# Nanobody variants against 7,8-dihydroneopterin aldolase

The target is 7,8-dihydroneopterin aldolase.

Target sequence: MTVFAPWADEPPLRCLFLNNMVLDAHIGVFPHEQGVTQRIRVSVAFGVLDRDDLEVGADDLSRTVSYEHVVLLVRRIVSEGHVRLVETLAERIAAGVLADARVRVVRIKIEKLDVFEEIESVGVEIERRAIPQD

Starting nanobody, numbered sequentially along the chain: EVQLVESGGGVVQPGGSLRLSCAASGFDIDFYLMSWVRQAPGKGPEWVSRILGIIDYTYYADSVKGRFTISRDNSKNTLYLQMNSLRPEDTALYYCARWSPGGSYIDSSSQGTLVTVSS

Predicted starting complex, target first:
């Protein structure tokens, strides 16, 4: 499975995703990486509570979490300033996506595209789940 | 060391207003999902509002929407909750909380300040 395993006792989740969003980022720890941008590739998959899983719901944007909102938050986080580690960007994006309580799980992949000539990309993939709070 | 120190609680009449503050140290509040949580006597915690400053995201529980406003002042590294049109059911211990870097769970919280709404 390339997406989320359901939690026990959770209702079904609807998966929404952004694949292969290429951006310029200020990122890295090496001196040659300071003051310049590199291409990164960001993919986000997130699971939203699917409360109308037995019937077709109204054809209305208010019933869904917008992937456009997630595109905008990714752009904003990546443009915020220099970040040393791709893991930090991934964690910030995950926090932004999970900020909406309807989102139960998110998976983020971030790839650096310009590090090695013979390698298409290197990067990180993380998964974060909203843990129920009392 | 991560610390959250809240203030601004007290007793107020129904329909009144209060402003809670949460001063943070040891981290930059703009990069963390932050929330206000309340706990009424004998009840479990209810999170009231959340903010992620870096993207200007805010969220409110239905019970407080339109009456409460969450905000922050990055120069003071301080989170605020403006509470207007207060009702007796808003009486609770209020505390602020920081979520983990990935946003999965609360990893720090303040001790809390009591808000009492009664005539």
């Amino acid at each position: 499975m390339t997406v989320f395993a359901p939690w026990a006792d959770e209702p079904p989740l609807r998966c929404l995703f952004l694949n292969n969003m290429v951006l310029d980022a200020h990122i890295g720890v090496f001196p040659h990486e300071q003051g310049v941008t590199q291409r990164i590739r960001v993919s986000v998959a997130f699971g939203v509570l699917d409360r109308d899983d037995l019937e077709v719901g109204a054809d209305d944007l208010s019933r869904t979490v917008s992937y456009e909102h997630v595109v905008l938050l990714v752009r904003r986080i990546v443009s915020e300033g220099h970040v040393r580690l791709v893991e930090t960007l991934a964690e910030r994006i995950a926090a932004g996506v999970l900020a909406d309580a309807r989102v139960r799980v998110v998976r983020i992949k971030i790839e650096k595209l310009d590090v090695f000539e013979e390698i298409e990309s290197v990067g990180v993939e993380i998964e974060r789940r909203a843990i129920p709070q009392d | 060391e991560v610390q959250l120190v809240e203030s601004g609680g007290g007793v107020v009449q129904p329909g009144g207003s209060l402003r809670l503050s949460c001063a943070a140290s040891g981290f930059d509040i703009d990069f963390y999902l932050m929330s206000w949580v309340r706990q009424a006597p004998g009840k479990g915690p209810e999170w009231v509002s959340r903010i992620l400053g870096i993207i200007d995201y805010t969220y409110y529980a239905d019970s407080v929407k339109g009456r409460f406003t969450i905000s922050r002042d990055n120069s003071k590294n301080t989170l605020y909750l403006q509470m207007n049109s207060l009702r007796p059911e808003d009486t609770a211990l209020y505390y602020c909380a920081r979520w983990s870097p990935g946003g999965s769970y609360i990893d720090s919280s303040s001790q809390g300040t009591l808000v009492t709404v009664s005539s």

All structures and binding outcomes here are computed predictions, not measurements.

## Round 1: I106T

The starting design is the first template, meaning the best design so far. I106T replaces an isoleucine resting against target Q133. The predicted effect is a reduction in binding, and the template stays. The variant has no reliable bound position, but smaller, polar threonine plausibly covers Q133 less well.

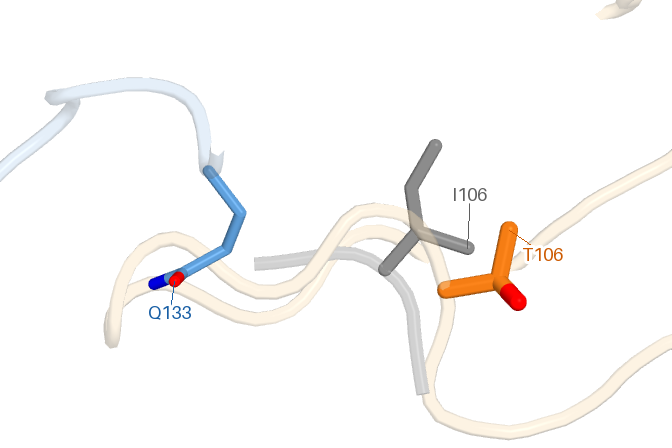
I106T beside target Q133, with the old side chain gray, the new one orange and the target blue. The close-ups each come from a single predicted structure, whose polar contacts are dashed; the text follows the consensus of the predictions, so the two can differ.

## Round 2: S104D

S104D alters a serine that hydrogen-bonds to the backbone of target R129 and pairs backbone to backbone with I131. The binding outlook is likely negative, so the edit is dropped. Its contacts are uncertain, though a charged carboxylate may fit poorly so near the target's main chain.

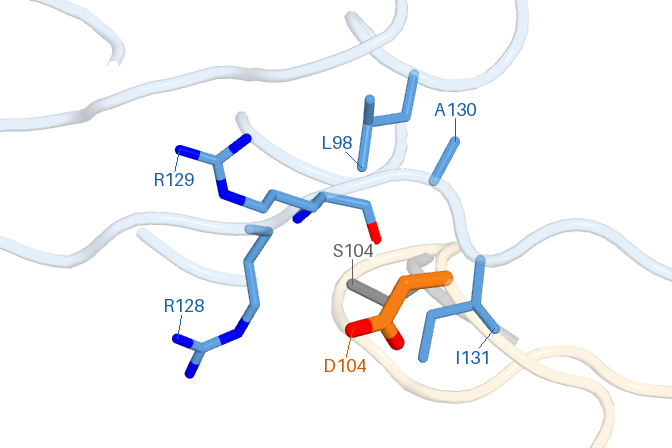
S104D overlaid on the template pose, near target R129 and I131.

## Round 3: L33I/R50M/I54M

Binder L33 touches target A99, whose backbone hydrogen-bonds with binder R50. I54 lies against target I77 and E80 and makes a backbone hydrogen bond to R76. Where L33I/R50M/I54M is made, predicted affinity slips, and the template is kept. No dependable pose emerges. Methionine cannot reproduce arginine's hydrogen bond, but any of the edits could be responsible.

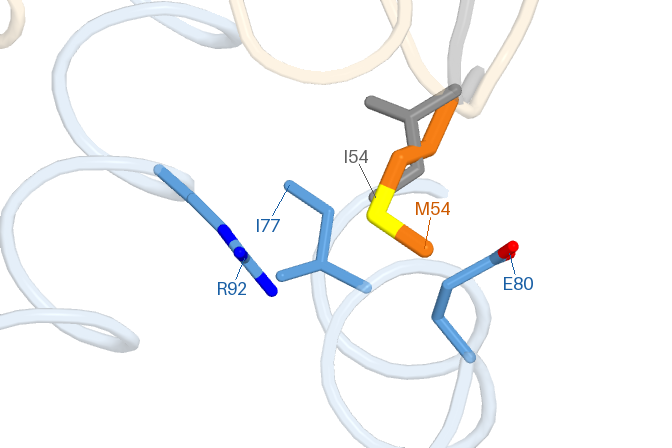
I54M overlaid on the template pose, near target I77, E80 and R92.

## Round 4: Y59W

Y59W enlarges a tyrosine that has no consistent target contact. For binding, the edit is predicted to be beneficial, and it enters the template. W59 lies against target L73, G96, A99 and D100, suggesting that the larger ring reaches a mostly nonpolar patch that tyrosine misses.

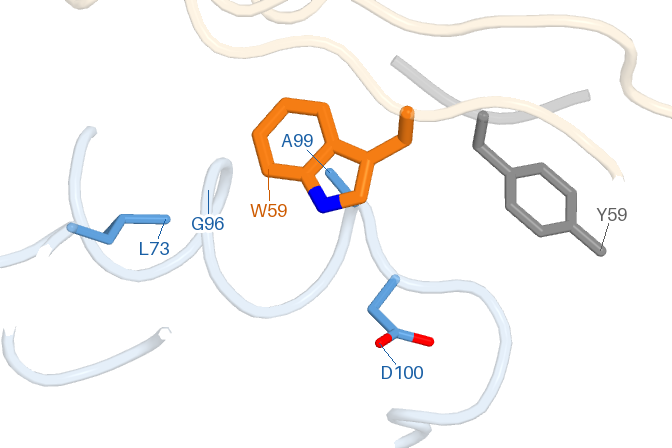
Y59W with target L73, G96, A99 and D100.

## Round 5: L33Y

L33Y puts an aromatic ring where leucine meets target A99. The computed verdict is a severely impaired binder, and leucine stays. The variant cannot be placed with confidence; the likely difficulty is too little room for tyrosine against the target helix.

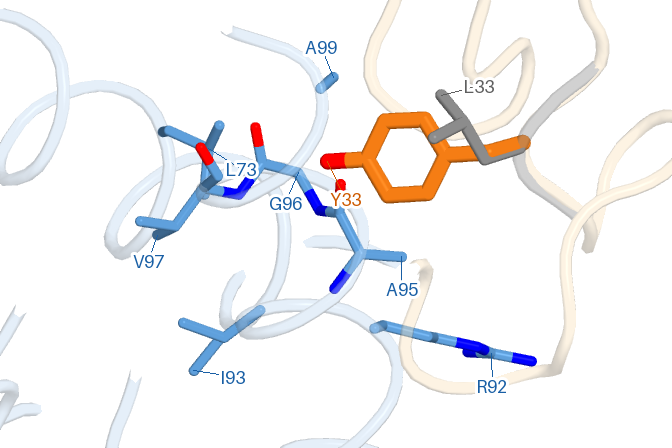
L33Y overlaid on the template pose, near target A95, G96 and A99.

## Round 6: F31R

F31R replaces a phenylalanine lying against target R92. Following the edit, the complex shows essentially unchanged predicted binding, and the template keeps phenylalanine. Binder R31 brings a positive charge close to the positive R92. The contacts do not explain why this is tolerated.

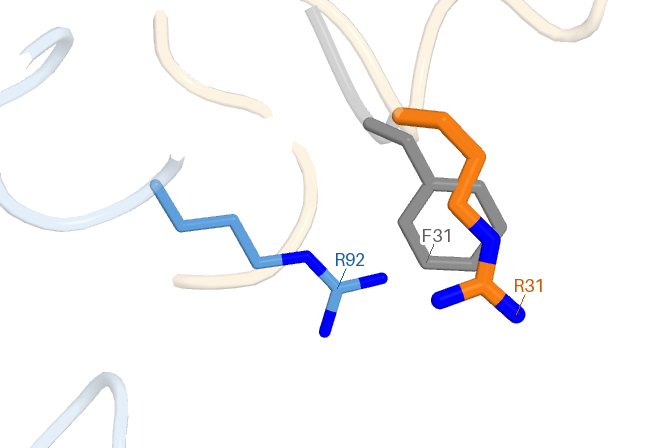
F31R beside target R92.

## Round 7: I55E

I55E changes an isoleucine that nestles among target L73, R76 and I77 and makes a backbone hydrogen bond to R76. The predicted effect is weaker binding, so the edit is discarded. E55 holds no lasting contact, and binder I54 loses a contact with target R92. This helix face appears to prefer nonpolar packing, despite its arginine.

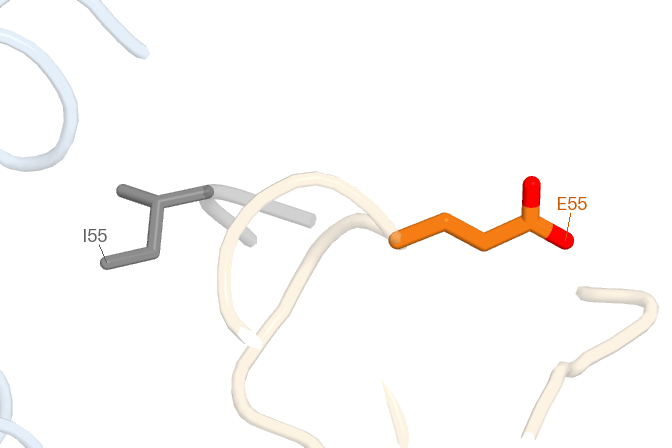
I55E with the old binder overlaid on the new pose, where no target residue is near enough to draw.

## Round 8: F31E

F31E puts an acid in place of the phenylalanine against target R92. The binding outlook is likely positive, and the edit joins Y59W in the template. E31 only grazes R92, while binder S104 gains packing against target I131. Charge attraction may help, but no salt bridge appears, and the neutral F31R result suggests that charge is not the whole explanation.

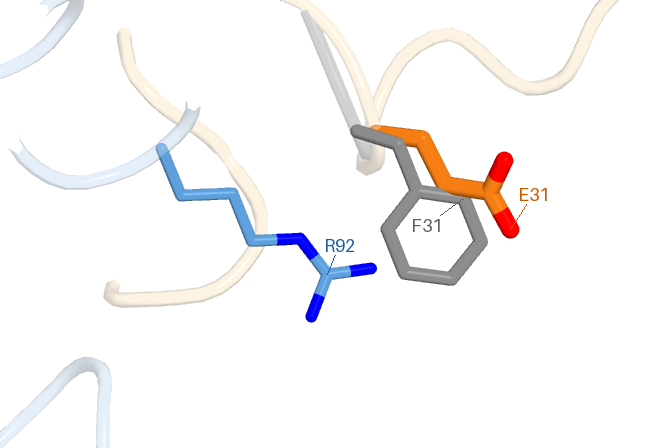
F31E beside target R92.

## Round 9: L52F/W59L/Y105L

Binder L52 brushes target I77, R92 and G96; W59 covers target G96, A99 and D100; and Y105 meets target I131. With L52F/W59L/Y105L, predicted affinity falls steeply, and none is kept. The bound arrangement is unresolved. Removing two aromatic contacts is a plausible cause, though the edits cannot be separated.

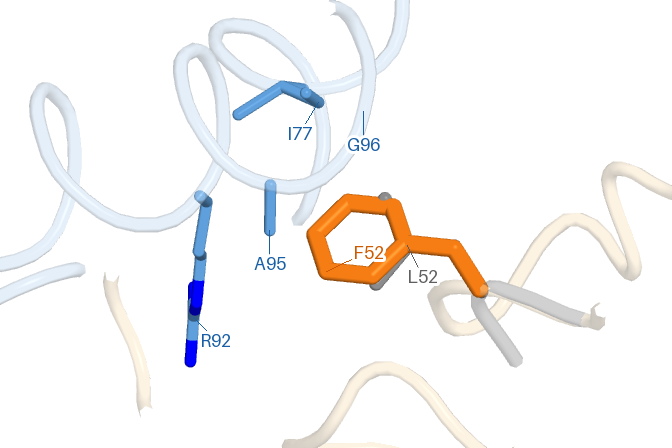
L52F overlaid on the template pose, near target I77, R92 and G96.

## Round 10: Y57Q/W59V/P101R

Y57Q/W59V/P101R replaces three binder rings: Y57, now against target H69, L73 and R76; W59, over the target's A99 patch; and P101, beside target E91. The set is predicted to be very harmful to binding and is dropped. No trustworthy pose results. Lost aromatic surface may matter, but the share of each edit is unknown.

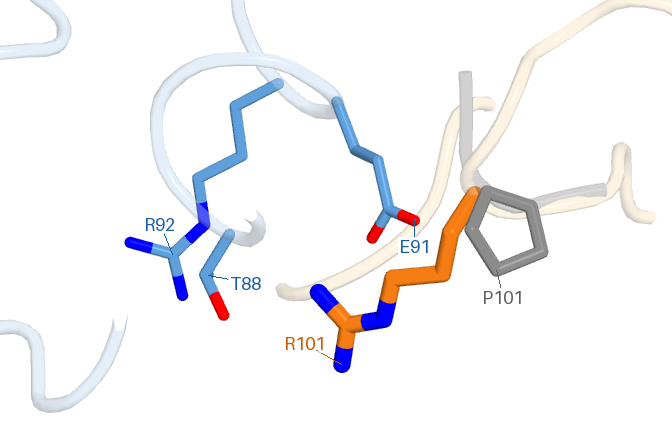
P101R overlaid on the template pose, near target T88, E91 and R92.

## Round 11: E31R/G103E/S104M

Binder E31 lightly touches target R92, G103 skims target A95 and L98, and S104 bonds to target R129 and I131. The computed verdict on E31R/G103E/S104M is a much poorer binder, leaving the template intact. New contacts cannot be assigned. Larger side chains at 103 and 104 may crowd the loop away from the target, although neither is isolated here.

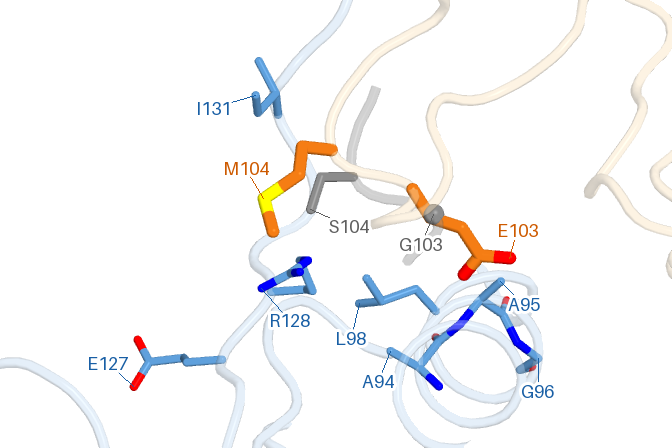
S104M and G103E overlaid on the template pose, near target A95, L98, R128 and I131.

## Round 12: S104D

S104D is now made on the template carrying F31E/Y59W, where serine bonds to target R129 and I131 and also packs against the latter. Following the edit, modelled binding is greatly impaired, and serine stays. The pose is again uncertain, but losses on two templates suggest a local mismatch with aspartate.

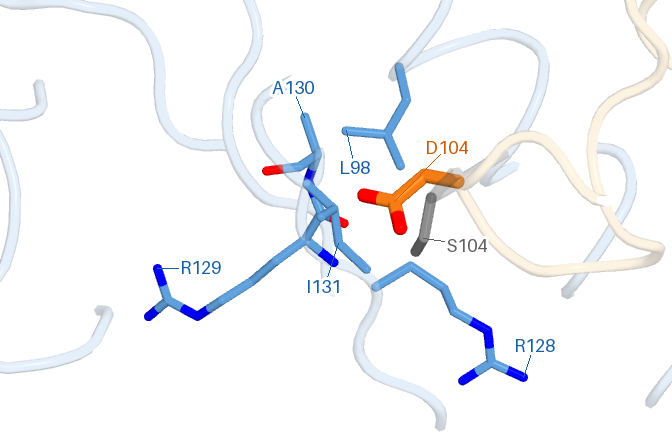
S104D overlaid on the template pose, near target L98, R129 and I131.

## Round 13: I54H/I55M/Y57E

Binder I54 contacts target E80 and R92, while I55 and Y57 together cover target H69, L73, R76 and I77. The predicted effect of I54H/I55M/Y57E is a large reduction in binding, and the set is rejected. Without a reliable pose, one tentative reading is that the edits jointly make a hydrophobic surface too polar.

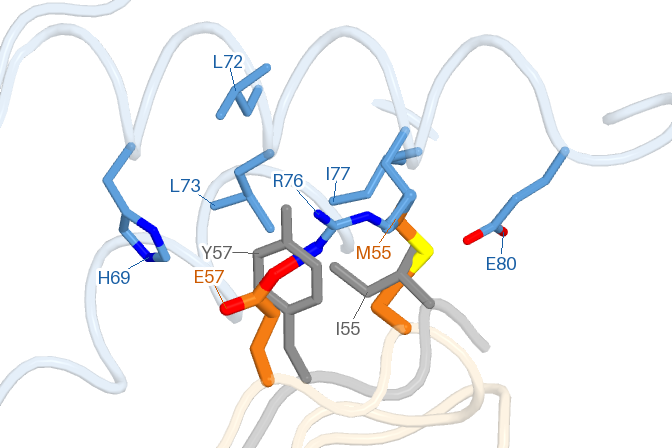
I55M and Y57E with target H69, L73, R76 and I77.

## Round 14: S104P

S104P puts proline in place of the serine bonded to the main chain at target R129 and I131. The predicted binding outlook is strongly negative, so the template stands. The model settles on no clear placement. Proline lacks both a hydroxyl and a backbone NH, which probably breaks up this pairing.

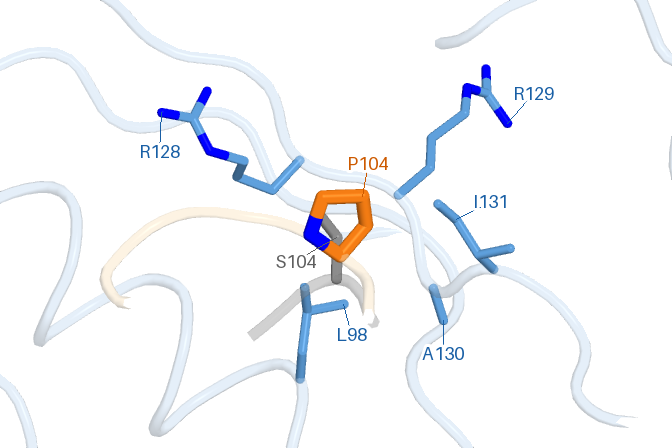
S104P overlaid on the template pose, near target R129, A130 and I131.

## Round 15: S104W

S104W swaps the same serine, beside target R129 and I131, for tryptophan. Here expected affinity drops sharply, and serine is retained. Contacts remain undetermined, but losses with acidic, cyclic and bulky replacements suggest a site suited to a small hydrogen-bond donor.

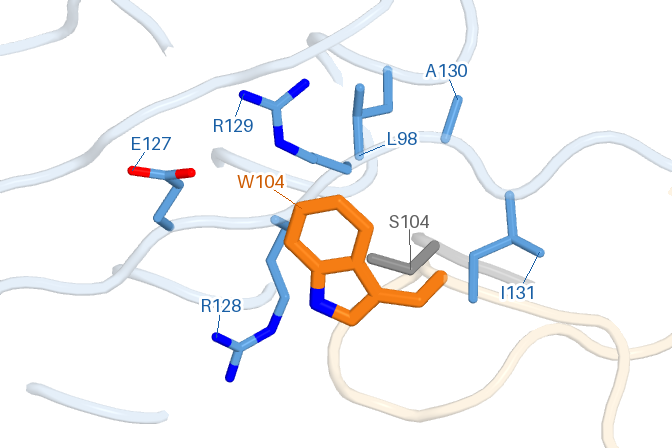
S104W overlaid on the template pose, near target L98, R128, R129 and I131.

## Round 16: L33V/L52Y/Y57W

Binder L33 touches target A99, L52 grazes target I77, R92 and G96, and Y57 rests on target H69, L73 and R76. For binding, L33V/L52Y/Y57W is predicted to be beneficial, and all three edits enter the template.

V33 meets target A95 and A99. Y52 hydrogen-bonds to the backbone of target R92 and lies over A95 and G96. W57 covers target H69, L72 and L73, while binder W59 loses contact with target G96. Alanine and glycine leave the target helix accessible, perhaps letting tyrosine reach its backbone, and the smaller valine may make room. No edit can be credited alone.

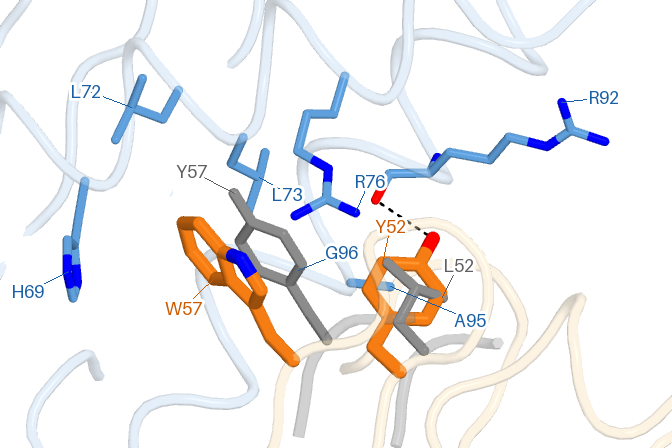
Y57W and L52Y with target H69, L72, L73, R92, A95 and G96.

## Round 17: W59T

W59T shrinks the tryptophan lying against target A99 and D100. The computed verdict is a far weaker binder, so tryptophan remains. Although the pose is unreliable, threonine is probably too short to fill this space, consistent with the gain from Y59W.

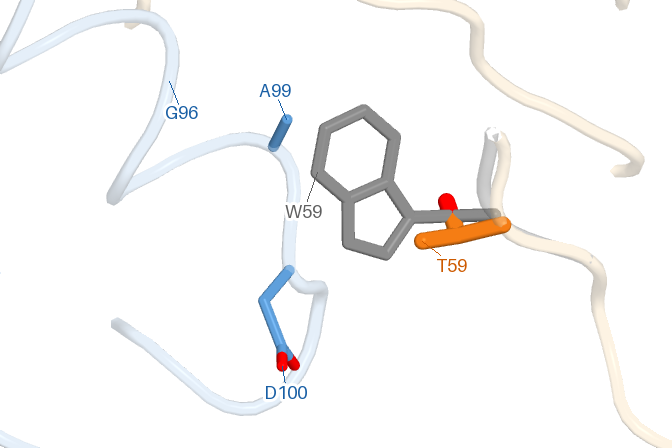
W59T overlaid on the template pose, near target G96, A99 and D100.

## Round 18: G102P

G102P replaces a glycine that shares a backbone hydrogen bond with target A95. Following the edit, the complex shows much worse predicted binding, and glycine is kept. P102 retains the bond and adds packing against target E91 and R128, so the contacts do not explain the loss. Proline may strain the loop.

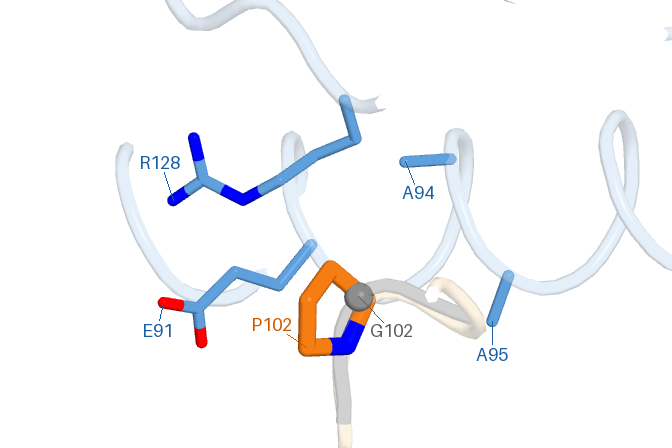
G102P with target E91, A94, A95 and R128.

## Final design: F31E/L33V/L52Y/Y57W/Y59W

The best design is the template from round 16. It is predicted to bind far better than the start, with moderate confidence in the modelled interface.

Final sequence: EVQLVESGGGVVQPGGSLRLSCAASGFDIDEYVMSWVRQAPGKGPEWVSRIYGIIDWTWYADSVKGRFTISRDNSKNTLYLQMNSLRPEDTALYYCARWSPGGSYIDSSSQGTLVTVSS

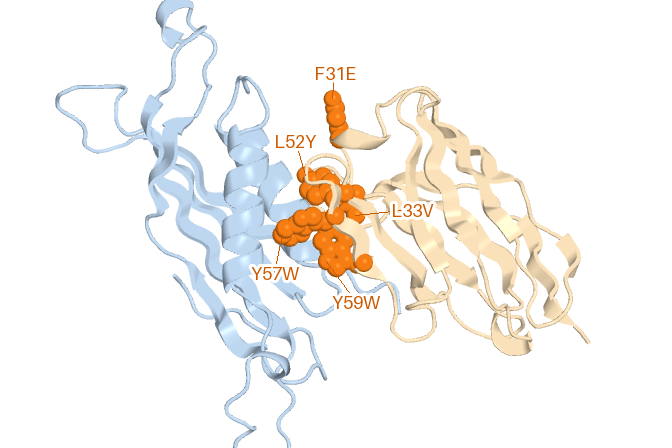
The final complex, with the target pale blue, the binder pale orange and side chains that differ from the start as orange spheres.

## What the target wants from a binder

The predictions favor broad nonpolar coverage of the target helices. Isoleucines at binder 54 and 55 and tryptophan at 57 cover the face from target H69 to I77. Along target R92 to D100, the favored combination is compact V33, hydrogen-bonding R50 and Y52, and large W59. Tryptophan at 59 has support from single edits, whereas V33, Y52 and W57 are supported only as a group. At binder 31, glutamate is preferred to phenylalanine or arginine.

The predictions also favor keeping binder G102 and S104 small for their bonds to the target backbone, with Y105 and I106 against target I131 and Q133. They disfavor tyrosine at binder 33, glutamate at 55, threonine at 59 or 106, proline at 102, and every replacement tried at 104.